Engineer: How does a small protein grip an exposed strand edge, where backbone groups need hydrogen-bond partners and the neighbouring side chains mix greasy and polar chemistry? The site is on a DKNYY domain-containing protein from Oligoflexus sp., and we have a 67-residue minibinder.

Target: MAVYYQGERLIEADPGSFEALNVYARDKTRVYFGGQVMEGIDPSSFVELTAGWAKDRSHALYKGGIVEGADPASLTVDKVDPDYALDSRQVFYKGNLMPGVDPLGFTCIDRRFCKNTTQVLFMNSLVSDVDAATFTVDSCSTEYPKPLNQMLCTAPRPSLPQLVVCQVHDKNRSFSLERKL

Starting binder: DELEELLEFIQEVIEEVLEMEEESPDKVKILRRERRSKRGRLMRVVVRLLPRDDGSDGYRLETIYIV

Analyst: The binder lays its third strand along target A2 to Q6, while its other strands face the target loop from A20 to Y24. All structures and outcomes here are computed predictions, untested by experiment.

Engineer: The first candidate is V to P at position 28, a binder loop residue resting against target N22. Is that favourable?

Analyst: No, it is predicted to be unfavourable. Proline makes no lasting contact, and binder D26 stops packing against target A51. The rigid ring may restrict the loop's shape.

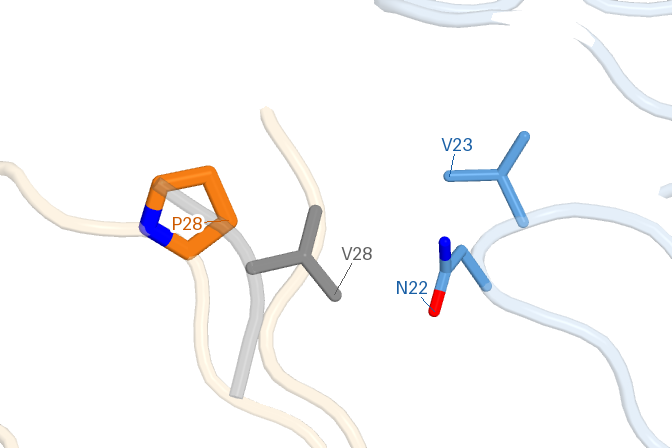
V to P at position 28 near target N22 and V23, with the old side chain gray, the new orange and target residues blue. Each close-up shows one of several predicted models, with close polar atoms joined by dashes; some don't hold up in repeat predictions, and the text doesn't count them.

Engineer: Next are D to R at position 26 and R to F at position 60. In that loop, D26 hydrogen-bonds to target N22 and the backbone of A51; R60, on the third strand, has no regular partner. Would dropping this candidate mean missing a better binder?

Analyst: No, predicted binding declines sharply, and no reliable pose emerges. Losing the aspartate's bonds could matter, but neither mutation can be blamed separately.

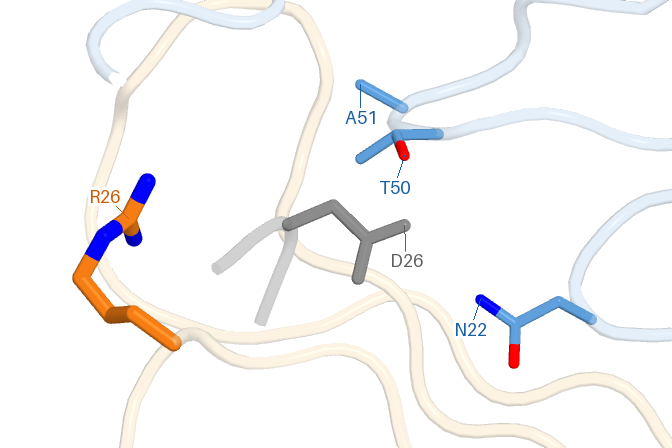
D to R at position 26, overlaid on the earlier pose, with target N22, T50 and A51.

Engineer: Does binding get worse or better with E to P at position 62? This third-strand glutamate hydrogen-bonds to target Y5 and lies against Y5 and Q6.

Analyst: Much worse, the predictions say, with no dependable placement. Proline removes those side-chain interactions and, lacking a backbone NH, probably disturbs the strand too.

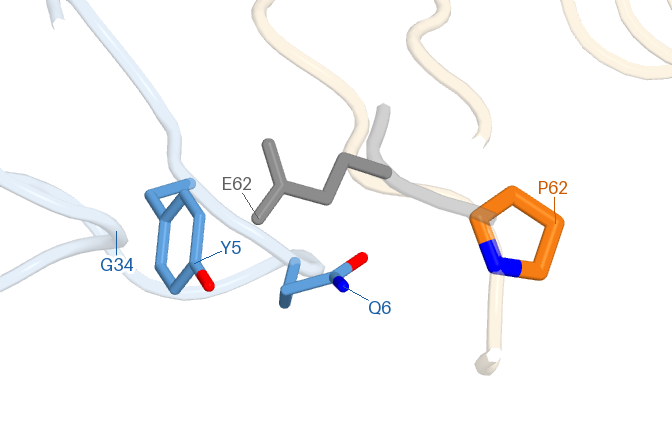
E to P at position 62, with target Y5, Q6 and G34.

Engineer: Is V to I at position 46 favourable? The valine, on the second strand, touches target A20.

Analyst: No, it is modelled as strongly unfavourable, and the pose becomes uncertain. Isoleucine adds just one carbon, so the fit against A20 may leave little room.

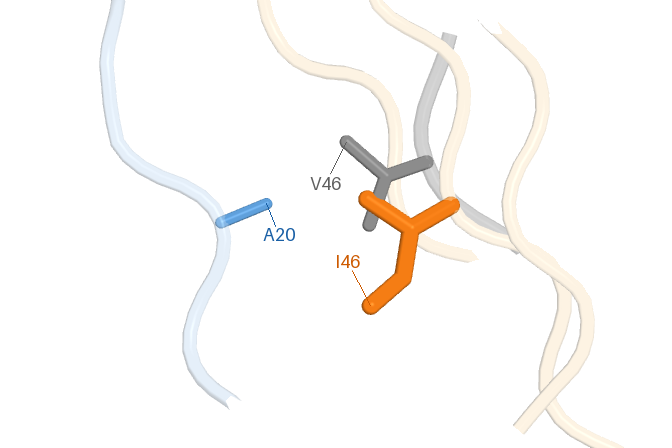
V to I at position 46, with target A20.

Engineer: Now R to V at position 48 with T to L at position 63. Second-strand R48 hydrogen-bonds to the backbone of target L21 and Y24 and lies across N22 and V23. Third-strand T63 bonds to target Q6 through both backbone and side chain. Should this candidate stay?

Analyst: No, expected binding falls steeply, without a trustworthy pose. Both replacements remove hydrogen-bonding side chains, though their separate effects are unknown.

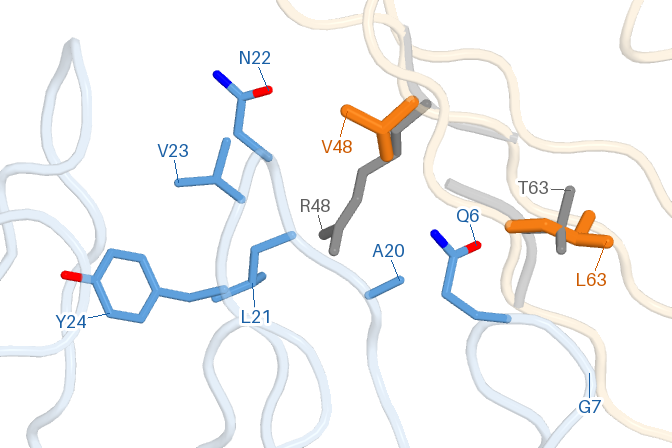
R to V at position 48 and T to L at position 63, with target Q6, G7 and A20 to Y24.

Engineer: Is binding worse or better with T to V at position 63, changing only that partner of target Q6?

Analyst: Better, by prediction, so this becomes the running best. The backbone bonds to Q6 survive while the hydroxyl's bond goes; binder V28 also loses its packing on target N22, and binder Y65 on target G7. Valine keeps threonine's branched shape and suits strands, which may outweigh those losses.

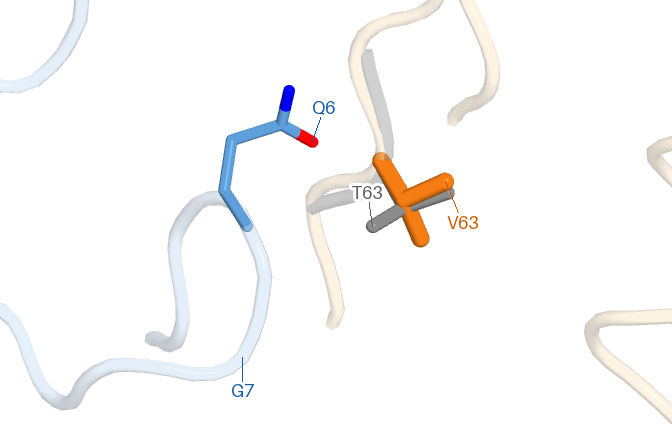
T to V at position 63, with target Q6 and G7.

Engineer: With V63 in place, is E to R at position 62 favourable? The glutamate still engages target Y5 and Q6.

Analyst: No, it is computed to be highly unfavourable, leaving no convincing pose. Arginine is longer, oppositely charged and a donor, so it probably cannot reproduce the glutamate's fit.

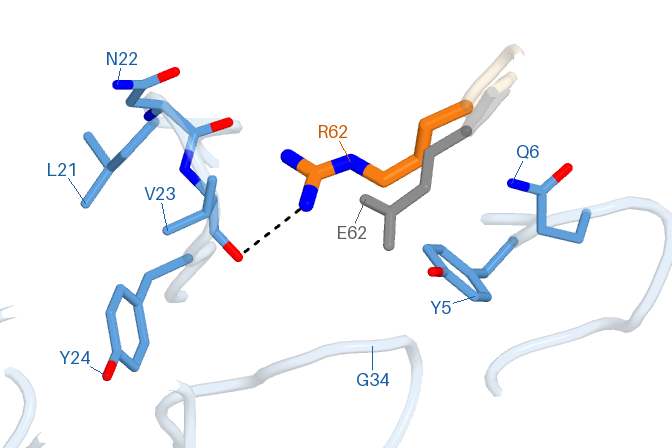
E to R at position 62, with target Y5, Q6, L21 to Y24 and G34.

Engineer: Next come S to D at position 24 and D to R at position 26, both in the binder loop. S24 has no steady partner; D26 now touches target T50 and A51 and bonds to the latter's backbone. Would dropping the pair lose a better binder?

Analyst: Yes, keep it; predicted binding improves, and both join V63 in the running best. D24 makes no stable contact, while R26 lies against target R111 despite their like charges. Binder L50 packs against target V23, and binder D53 gains a salt bridge to target K63. A shift in seating may explain the gain, but neither mutation earns individual credit.

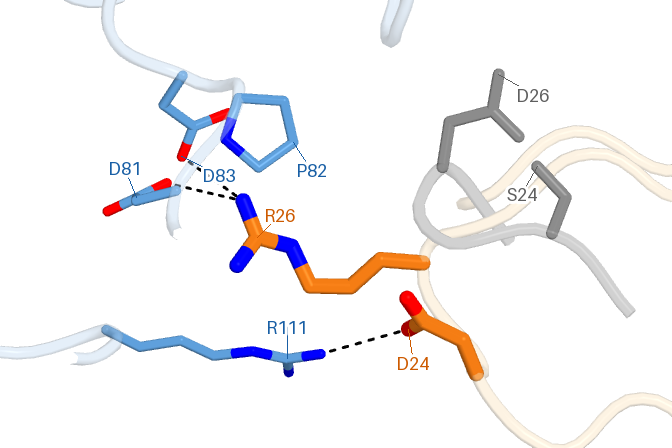
S to D at position 24 and D to R at position 26, the old binder overlaid on the new pose, with target D81, P82, D83 and R111.

Engineer: On this background, does V to P at position 28 make binding worse or better? The valine now only grazes target N22 and V23.

Analyst: Worse, according to the modelling. Proline does pack against N22, but the bridge from binder D53 to target K63 disappears. Again, a stiffer loop may be the cost.

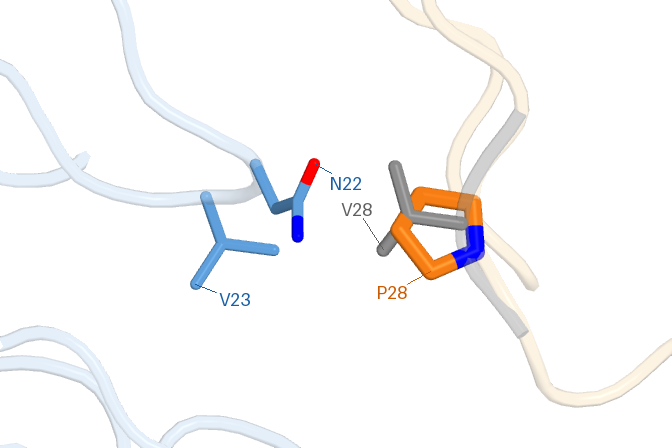
V to P at position 28, with target N22 and V23.

Engineer: Is I to V at position 30 favourable? This first-strand isoleucine just brushes target A20, L21 and N22.

Analyst: It is predicted to be neutral, so I30 stays. Valine touches target N22, binder V28 meets target V23, and binder R32 and R48 add backbone bonds to that target loop, while binder L50 leaves V23. The changes may roughly cancel.

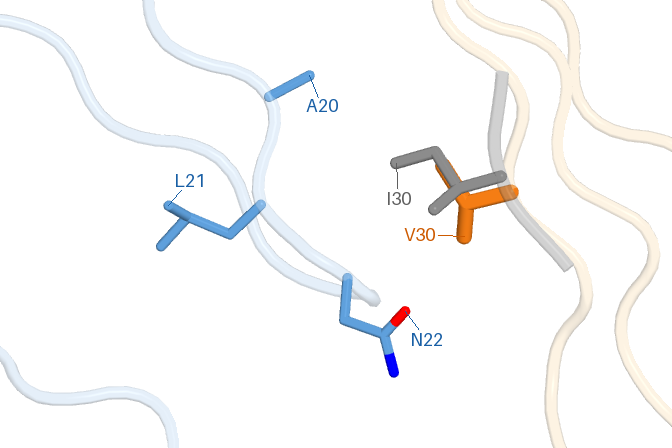
I to V at position 30, with target A20, L21 and N22.

Engineer: Consider L to E at position 18, a helix residue without steady target contact, plus R to D at position 26, replacing the arginine beside target R111. Is this pair worth keeping?

Analyst: No, computed binding declines. E18 finds no partner. D26 forms a salt bridge with R111 and binder R48 gains a bond to the target N22 backbone, but binder L50 and D53 lose target V23 and K63. One attractive charge pair apparently cannot offset the rest, which may include an effect on the helix.

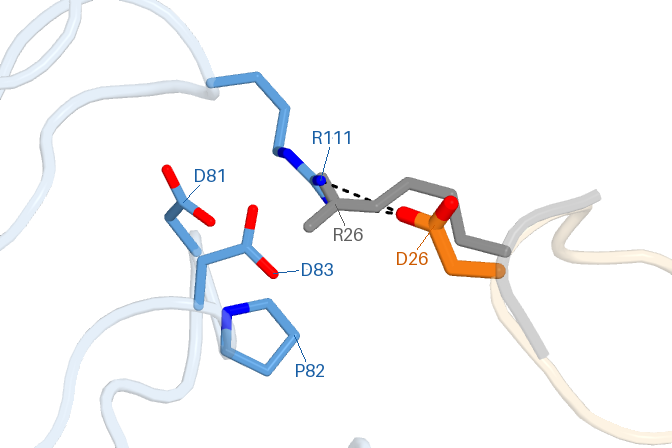
R to D at position 26, with target D81, P82, D83 and R111.

Engineer: Worse or better with R to N at position 26 and E to L at position 62? The old residues touch target R111 and target Y5 and Q6, respectively.

Analyst: Far worse in the prediction, with no settled pose. Leucine cannot make the side-chain bond to Y5, a plausible cause, although the asparagine may contribute.

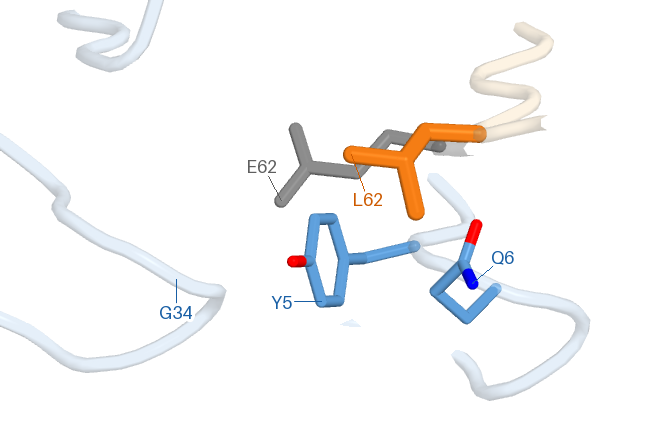
E to L at position 62, with target Y5, Q6 and G34.

Engineer: Is L to Q at position 7 favourable? This helix leucine has no lasting target contact.

Analyst: Neither favourable nor harmful, as modelled, and L7 stays. Glutamine makes no steady contact either, presumably because the position lies away from the interface.

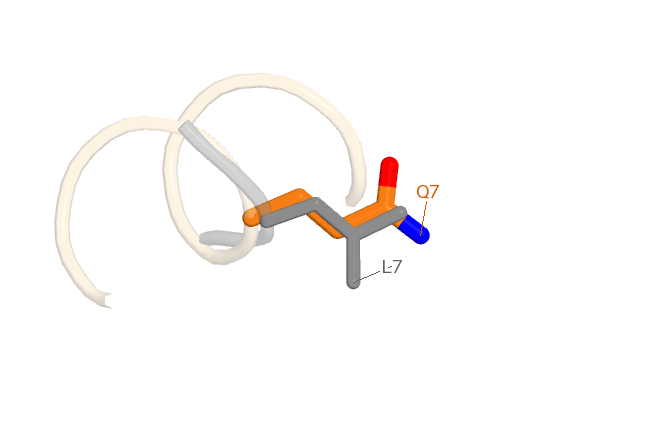
L to Q at position 7, with no target residue close enough to draw.

Engineer: Now L to K at position 50, where the second-strand leucine covers target V23, with E to D at position 62, the partner of target Y5 and Q6. Would dropping them mean missing a better binder?

Analyst: No, predicted binding drops heavily. Lysine still touches V23, and aspartate keeps its bond and packing with Y5 but no longer packs on Q6. The shorter reach, a charge beside greasy V23, or both could be responsible.

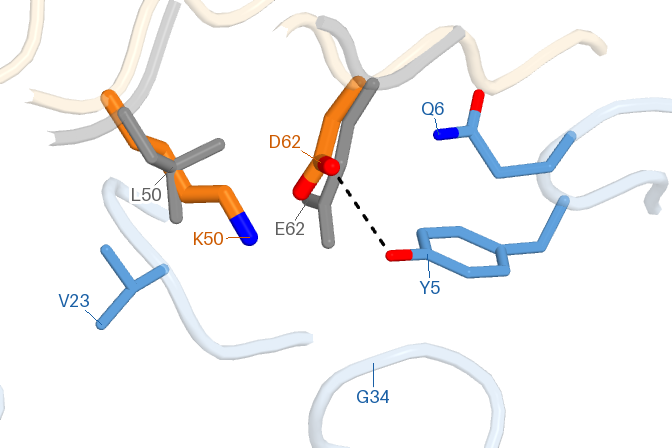
L to K at position 50 and E to D at position 62, with target Y5, Q6, V23 and G34.

Engineer: Does binding get worse or better with R to Q at position 48? The arginine still bonds to the target backbone at L21 and Y24 and spans N22 and V23.

Analyst: Much worse, the computation suggests. Glutamine trades all that for a bond to the N22 backbone. It probably lacks the length and the multiple donors needed to span this loop.

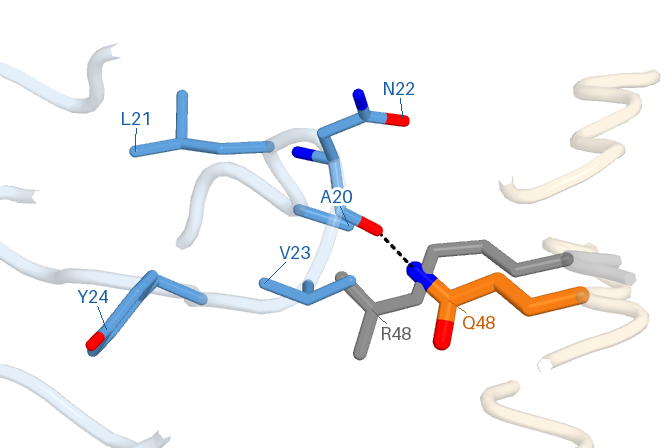
R to Q at position 48, with target A20 to Y24.

Engineer: Which design comes out on top?

Analyst: The one with S to D at position 24, D to R at position 26 and T to V at position 63. It is predicted to bind far better than the start, with a confidently modelled interface.

Final binder: DELEELLEFIQEVIEEVLEMEEEDPRKVKILRRERRSKRGRLMRVVVRLLPRDDGSDGYRLEVIYIV

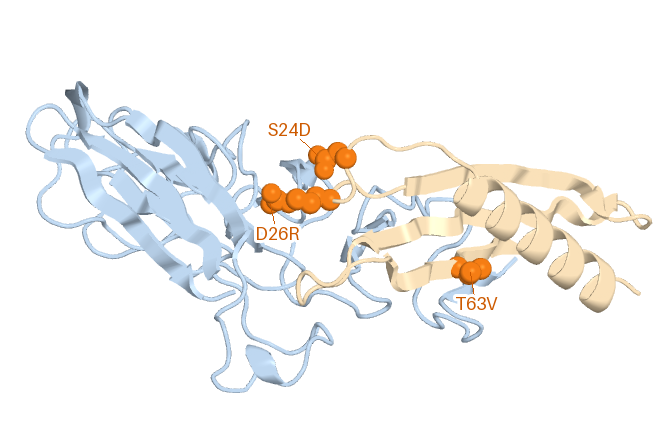
The final complex, target pale blue and binder pale orange, with side chains that differ from the start as orange spheres.

Engineer: So what does this target want?

Analyst: The predictions favour a binder strand pairing through V63, Y65 and V67 with the backbone of target Q6, Y4 and A2, with valine preferred to threonine at 63. Hydrophobic binder I64 and I66 cover the patch around target F18, though neither was varied.

They also favour glutamate at binder position 62 for target Y5 and Q6, arginine at 48 for the target loop backbone, and compact valine at 46 against target A20. Binder D24 and R26 are supported as a pair, accompanied by L50 against target V23 and D53 bridging to target K63.

They disfavour proline at binder position 28, extra bulk at 46, and every replacement tried at 48 or 62, some only in pairs. Positions 7 and 30 tolerate the substitutions tried, and a new salt bridge is no guarantee of better predicted binding when other contacts are lost.